The starting design, a 75-residue minibinder, lay against a STAS domain-containing protein from Sporomusa, pairing with an exposed strand and resting two helices on a target helix. Nothing was measured: all structures and outcomes described here were computed predictions.

Target sequence: MTLQIRSNEEKVDLLIEGDIYEEHAECLRDMTFSYARRGIKKLDIQLCSTYYISSKGKQCLRLMKDTLDGQGVQVLFKPKL

Starting binder sequence: QSELKRVAKGAKKARKELLKEQRENNREIDVYNFLKSMIALRRARKETRDEEDKRQIDEVLELLLEAVSSVPLPP

Predicted starting complex, target first:
């Protein structure tokens, strides 16, 4: 998995390449929670060349999105999980 | 414990590289080595039973998270 970050004052764009396992999803969760603490309100997560996301990885990412939604942070996956 | 010290040293180096890239590249940041360091620290945290080791790992992880989440926004 590789990750590139592009951001502005309101939004962070994450470009993810490759497959996602639980450990990757946990790191992504911790990073996005850190952005939320800084006041970022929108996170766009683009999945490029991602052919596989492990079951536990998907669960982690969905819980991450739900938690951030509850905090007023919009998370968009492209494509949708 | 020399494994933990090596992982923590590598993580601090990856943080320095990230901060340097932030000063030089303000639009897109490649965080591959940074992510590898976070994964290695999280694995080490899961494996240890020493609470002081966990505290030290958490401290380094927080430094990494502060660095990555402070990426400057382009004007």
């Amino acid at each position: 998995m590789t990750l590139q970050i592009r951001s502005n004052e309101e939004k962070v764009d994450l470009l993810i390449e490759g497959d996602i396992y639980e450990e990757h999803a946990e790191c992504l969760r911790d990073m996005t929670f850190s952005y939320a603490r800084r006041g970022i309100k929108k996170l766009d997560i683009q999945l490029c060349s991602t052919y596989y996301i492990s079951s536990k990885g998907k669960q982690c990412l969905r819980l991450m999105k739900d938690t951030l939604d509850g905090q007023g942070v919009q998370v968009l996956f492209k494509p949708k999980l | 414990q020399s494994e933990l010290k090596r992982v923590a040293k590598g993580a601090k180096k990856a943080r320095k590289e990230l901060l340097k890239e932030q000063r030089e590249n303000n639009r897109e940041i490649d965080v591959y080595n940074f992510l590898k360091s976070m994964i290695a620290l999280r694995r080490a945290r899961k494996e240890t039973r020493d609470e002081e080791d966990k505290r030290q790992i958490d401290e380094v992880l927080e430094l990494l998270l502060e660095a990555v989440s402070s990426v400057p926004l382009p004007p």

The binder's Ile29 and Val31 made backbone hydrogen bonds with the target's Ile5 and Leu3. On the binder's second helix, Met38 covered target Cys27 and Met31, while Arg42, Arg43 and Lys46 met an acidic patch formed by target Glu23, Glu26 and Asp30. On its third helix, Ser69 sat against target Ser34, Tyr35 and Arg38. Each step mutated the best binder so far, called the incumbent.

Step 1 put alanine in place of Val31, serine in place of Leu35, valine in place of Ile39 and leucine in place of Ser69. Against the target, this form was predicted to perform far worse than the incumbent. No reliable pose emerged. Three nonpolar side chains had shrunk and a hydroxyl bonded to target Ser34 was gone, but their effects could not be separated.

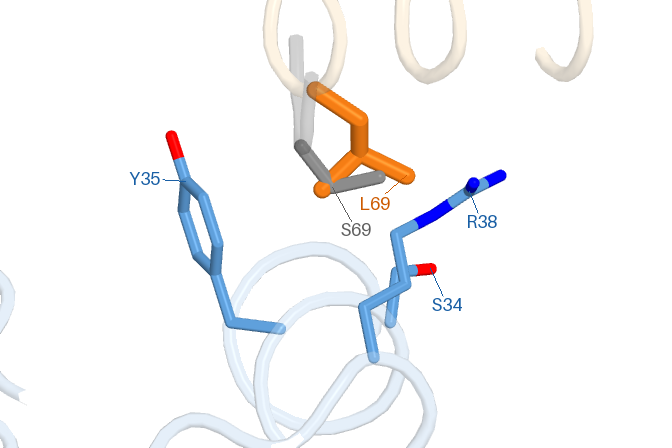
Leucine in place of Ser69 near target Ser34, Tyr35 and Arg38, with the old side chain gray, the new one orange and target residues blue. In every panel, a dashed line is a polar contact in that particular model; the text goes by what most predictions agree on, which may be fewer bonds.

Step 2 tested tyrosine in place of Met38, lysine in place of Arg43, isoleucine in place of Val71 and glutamine in place of Pro75. The verdict was a predicted gain, and all four were carried forward. Tyr38 still touched target Cys27 and now hydrogen-bonded to target Asp30, while the binder's Phe34 settled onto target Cys27 and Met31. Position 43 lost its salt bridge to target Glu23, and Ile71 and Gln75 made no lasting contact. Tyrosine's ring and hydroxyl plausibly suited this border between nonpolar and acidic surface, though that mutation was not isolated.

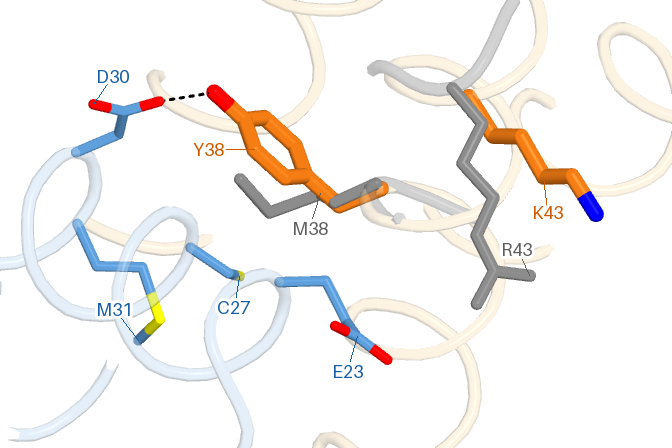
Tyrosine in place of Met38 and lysine in place of Arg43, with target Glu23, Cys27, Asp30 and Met31.

Step 3 put methionine in place of Phe34. Owing to this mutation, the modelled complex weakened greatly. The binder could no longer be placed with confidence, suggesting that a flexible side chain could not stand in for the rigid ring over target Cys27 and Met31.

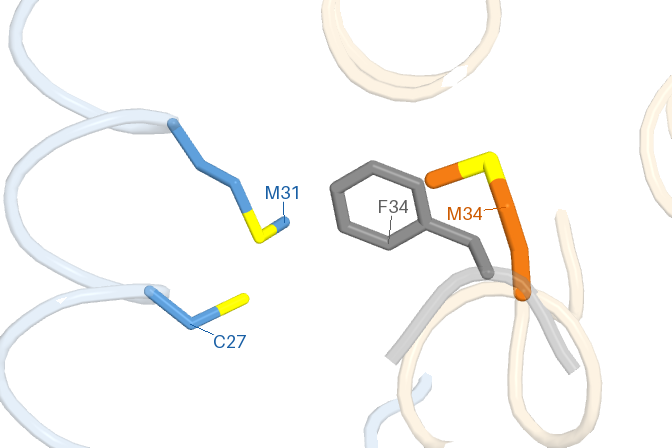
Methionine in place of Phe34, beside target Cys27 and Met31.

In step 4, with alanine in place of Val31, the binder was predicted to bind far better, and it became the incumbent. Alanine kept valine's backbone hydrogen bond to target Leu3 and its packing against target Leu3 and Ile5. These unchanged contacts did not explain the gain, although a smaller side chain may have let the backbones pair more comfortably.

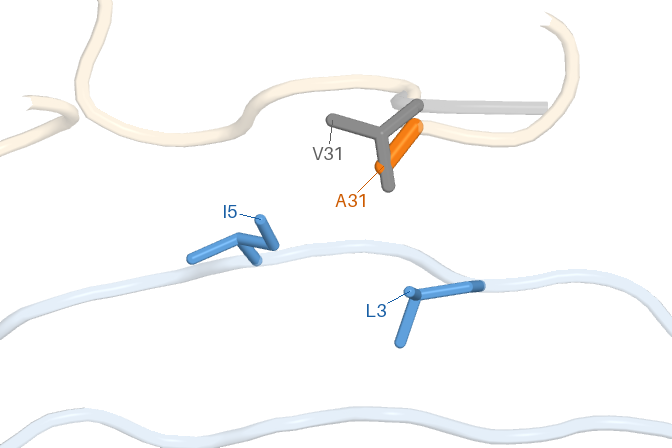
Alanine in place of Val31, beside target Leu3 and Ile5.

In step 5, the predicted affinity conferred by tyrosine in place of Glu28 roughly equalled that of the incumbent, which was retained. The ring spread across target Gln4, Ile5, Arg6, Asp13 and Leu15, but the salt bridge to target Arg6 disappeared, as did contacts from the binder's Ile71 and Leu73. The gains and losses apparently balanced.

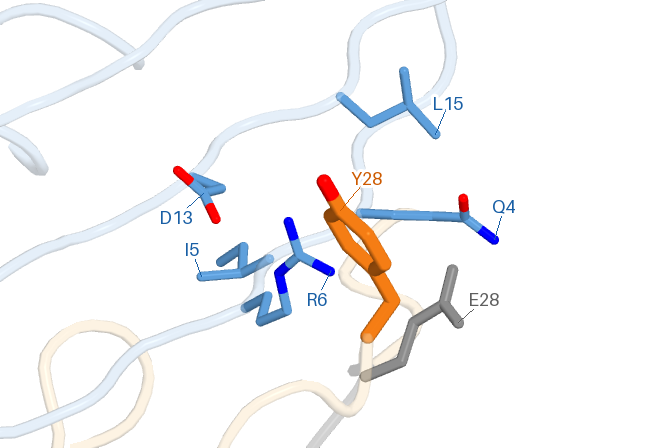
Tyrosine in place of Glu28, with target Gln4, Ile5, Arg6, Asp13 and Leu15.

Step 6 put phenylalanine in place of Ala31, lysine in place of Tyr38, valine in place of Ile71 and asparagine in place of Pro72. Against the target, this form performed far worse than the incumbent in the prediction, and its placement was uncertain. Crowding beside target Leu3 and Ile5, or losing the ring over target Cys27, could have contributed.

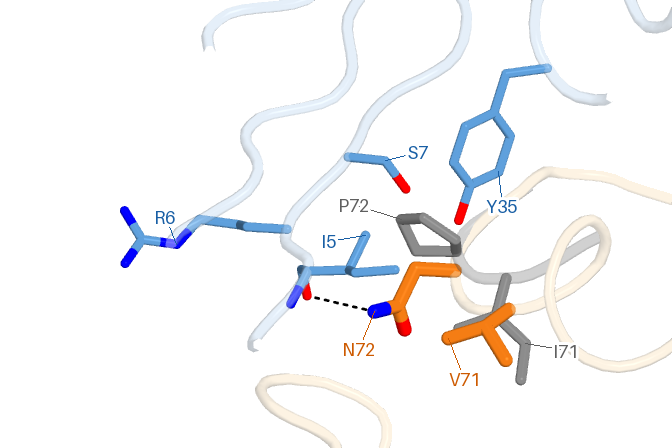
Asparagine in place of Pro72 and valine in place of Ile71, near target Ile5, Arg6, Ser7 and Tyr35.

Step 7 tested isoleucine in place of Glu28, serine in place of Leu35, alanine in place of Val68 and glutamate in place of Ser70. The verdict was a large predicted loss, with no dependable pose. Leu35 had covered target Met1 and Cys27, and Val68 target Met31, so shortening both may have removed important nonpolar packing.

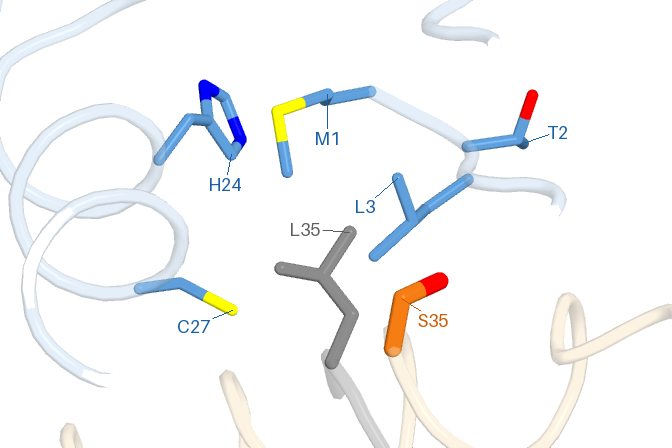
Serine in place of Leu35, with target Met1, Thr2, Leu3, His24 and Cys27.

Step 8 put leucine in place of Glu28. With this mutation, the modelled complex stayed about as strong as before, and the incumbent stood. Leucine exchanged the salt bridge with target Arg6 for contact with target Gln4, again suggesting that the charge pair was dispensable.

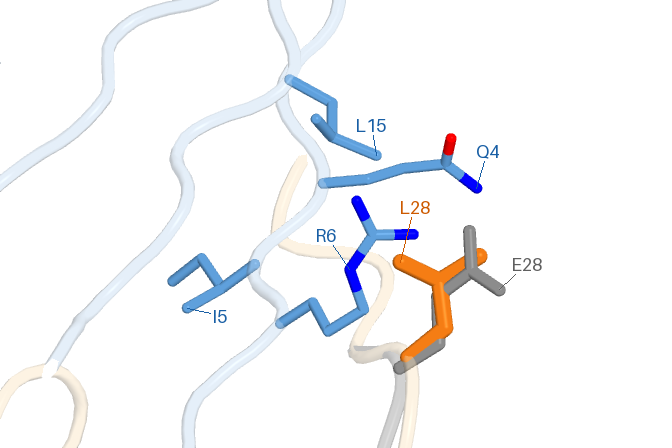
Leucine in place of Glu28, near target Gln4, Ile5, Arg6 and Leu15.

Step 9 put aspartate in place of Ile29, histidine in place of Phe34, phenylalanine in place of Tyr38 and phenylalanine in place of Leu73. So altered, the binder was expected to bind far worse. No trustworthy arrangement was found. Possible causes included a new charge on the pairing strand, a more polar ring over target Met31 and loss of the hydroxyl that reached target Asp30.

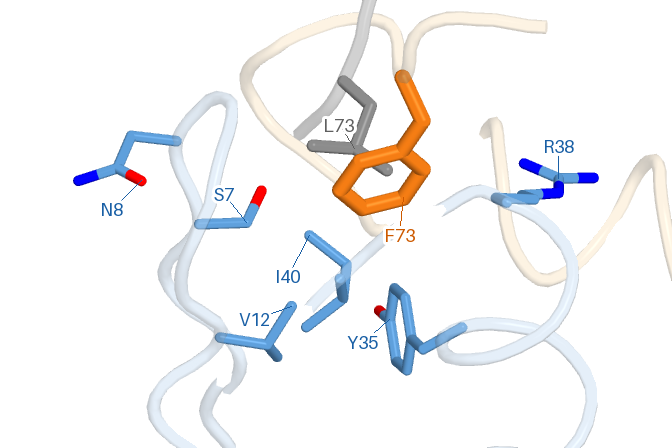
Phenylalanine in place of Leu73, with target Ser7, Asn8, Val12, Tyr35, Arg38 and Ile40.

Step 10 put glutamate in place of Arg27, leucine in place of Arg42, alanine in place of Val68 and leucine in place of Ser69. The computed affinity trailed far behind that of the incumbent. Leu42 could not keep the salt bridges to target Glu26 and Asp30, Ala68 no longer reached target Met31, and Leu69 lacked the hydrogen bond to target Ser34. The binder shifted, and although its Lys46 found new acidic partners, its Ala31 lost backbone pairing with target Leu3.

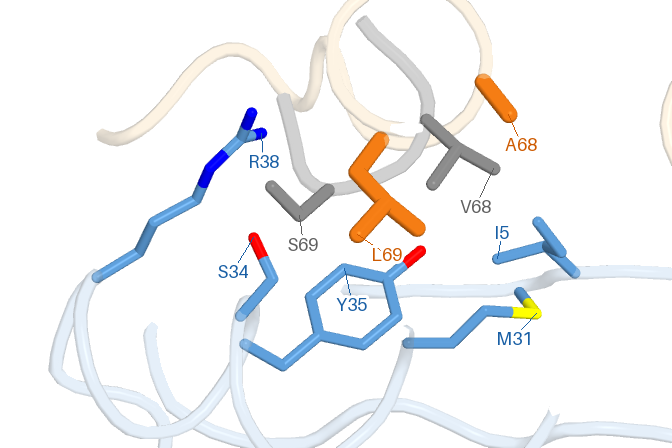
Leucine in place of Ser69 and alanine in place of Val68, with target Ile5, Met31, Ser34, Tyr35 and Arg38.

In step 11, the form with isoleucine in place of Lys46 was predicted to perform on a par with the incumbent and was not kept. By this stage the lysine only grazed target Glu26, and isoleucine made no persistent contact, so there was probably little to lose.

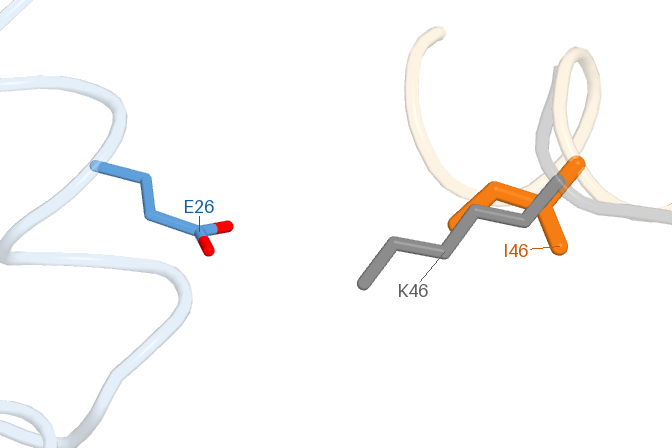
Isoleucine in place of Lys46, near target Glu26.

Step 12 tested aspartate in place of Leu73. The predicted verdict was neutral, leaving the incumbent unchanged. Leucine had leaned on target Arg38 and Ile40, whereas aspartate held on to neither, despite a charge complementary to arginine. That packing from the binder's tail seemed to contribute little.

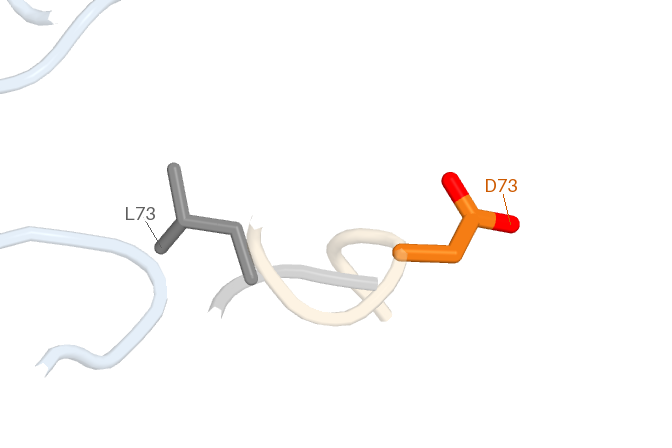
Aspartate in place of Leu73, with the old binder laid onto the new pose.

Step 13 put leucine in place of Ser69. Owing to this mutation alone, the modelled complex weakened sharply. Leucine lay against target Ser34, Tyr35 and Arg38 but lost serine's hydrogen bonds to the first and last of these. The binder's Glu62 and Glu66 also lost their links to target Arg37 and Arg38. A bulky nonpolar group seemed to disturb this polar network, which may also have contributed in steps 1 and 10.

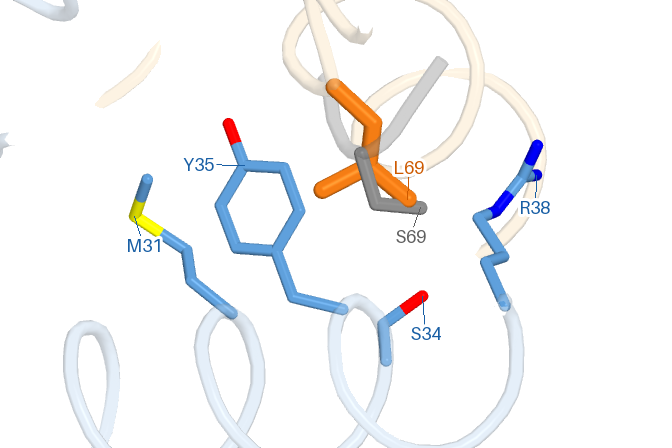
Leucine in place of Ser69, with target Met31, Ser34, Tyr35 and Arg38.

Step 14 put tryptophan in place of Arg27, glutamine in place of Leu65, aspartate in place of Glu66 and threonine in place of Pro72. With these mutations, the binder was expected to bind worse. Gln65 traded packing against target Asp30 and Met31 for hydrogen bonds to target Ser34 and Arg37, and the binder's Phe34 left target Cys27. Trp27 and Thr72 only brushed the target, while Asp66 kept the backbone hydrogen bond to target Arg38. Reduced nonpolar packing was a plausible but unisolated cause.

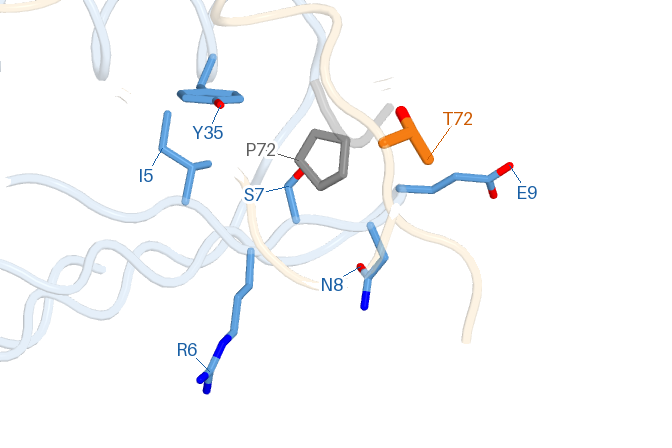
Threonine in place of Pro72, near target Ile5, Arg6, Ser7, Asn8, Glu9 and Tyr35.

In step 15, the computed affinity conferred by glutamate in place of Leu73 about matched that of the incumbent, which remained. Like aspartate, glutamate gave up contact with target Arg38 and Ile40 and found no stable partner. The binder's Ile71 now rested against target Asn8 and Tyr35, suggesting that the tail could rearrange at little cost.

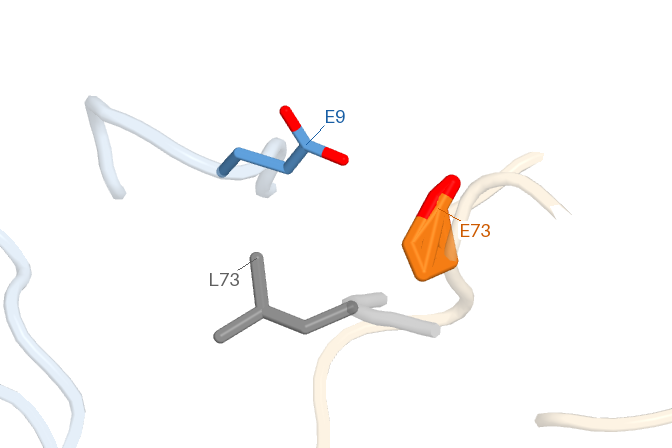
Glutamate in place of Leu73 near target Glu9, with the old binder laid onto the new pose.

In step 16, the form with glutamate in place of Ser70 performed level with the incumbent in the prediction and was set aside. Serine's hydrogen bond to target Arg38 gave way to a glancing contact, with no salt bridge. The binder's Ser69 gained a backbone hydrogen bond to that arginine, perhaps compensating.

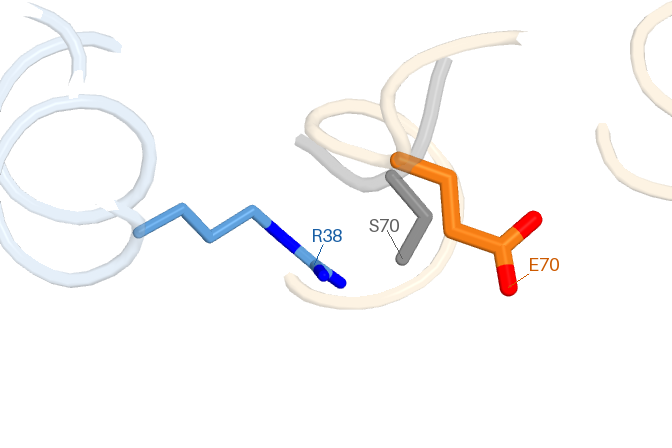
Glutamate in place of Ser70, beside target Arg38.

Step 17 tested asparagine in place of Ser69. The verdict was a predicted loss. Asparagine kept the hydrogen bond to target Ser34 and the packing against target Tyr35, but not the bond to target Arg38, and the binder's Glu62, Glu66 and Ser70 lost polar contacts too. The cost was milder than with leucine, suggesting that both small size and hydrogen bonding mattered here.

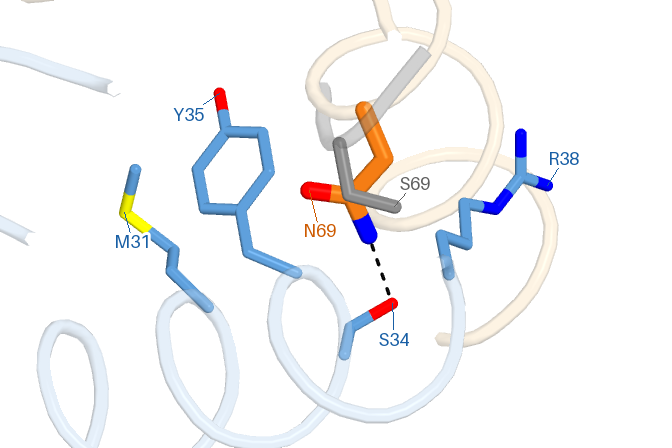
Asparagine in place of Ser69, with target Met31, Ser34, Tyr35 and Arg38.

Step 18 put asparagine in place of Gly10, isoleucine in place of Glu28, leucine in place of Arg42 and leucine in place of Ser69. Owing to this combination, the modelled complex weakened. Position 10 stayed out of the interface, while the other three retained packing but gave up salt bridges to target Arg6, Glu26 and Asp30 and the hydrogen bond to target Ser34. The binder shifted, bringing its Lys46 to target Glu22 and Glu23. Those new charge pairs might explain why the loss was smaller than in step 13, although they had also appeared in the large loss of step 10.

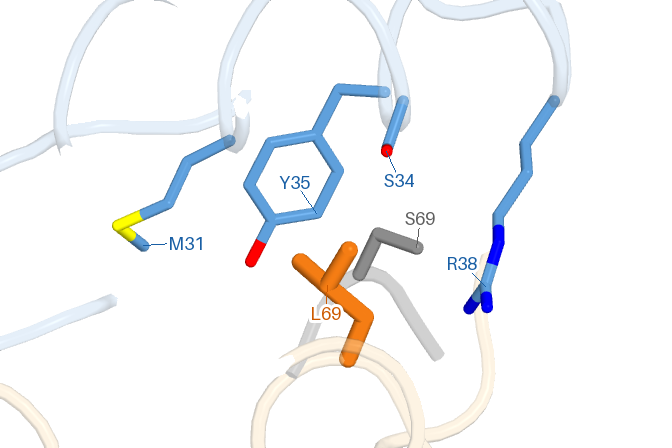
Leucine in place of Ser69, beside target Met31, Ser34, Tyr35 and Arg38.

The best design overall came from step 4 and was predicted to bind far better than the start, with a confidently modelled interface. It carried alanine in place of Val31, tyrosine in place of Met38, lysine in place of Arg43, isoleucine in place of Val71 and glutamine in place of Pro75.

Final binder sequence: QSELKRVAKGAKKARKELLKEQRENNREIDAYNFLKSYIALRKARKETRDEEDKRQIDEVLELLLEAVSSIPLPQ

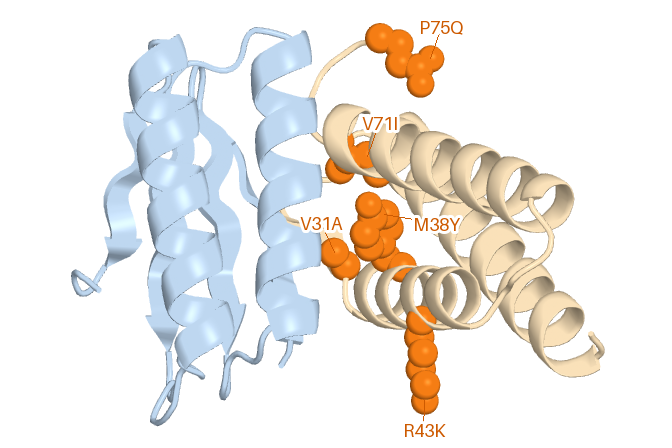
The whole final complex, with the target pale blue, the binder pale orange and side chains that differ from the start as orange spheres.

The predictions favored a binder that paired its backbone at positions 29 and 31 with the target's strand and covered the neighboring helix. Single mutations gave the clearest preferences: a small alanine at 31 beside target Leu3 and Ile5, an aromatic phenylalanine at 34 over target Cys27 and Met31, and a compact, hydrogen-bonding serine at 69 against target Ser34 and Arg38. Combined mutations pointed less certainly to tyrosine at 38 and arginine at 42 facing the target's acidic patch, and to nonpolar side chains at 35, 65 and 68. Binder positions 28, 46, 70 and 73 tolerated the replacements tried singly. The predictions favored avoiding methionine at 34, larger side chains at 69, and combinations that thinned the nonpolar packing or removed the salt bridges of the binder's Arg42.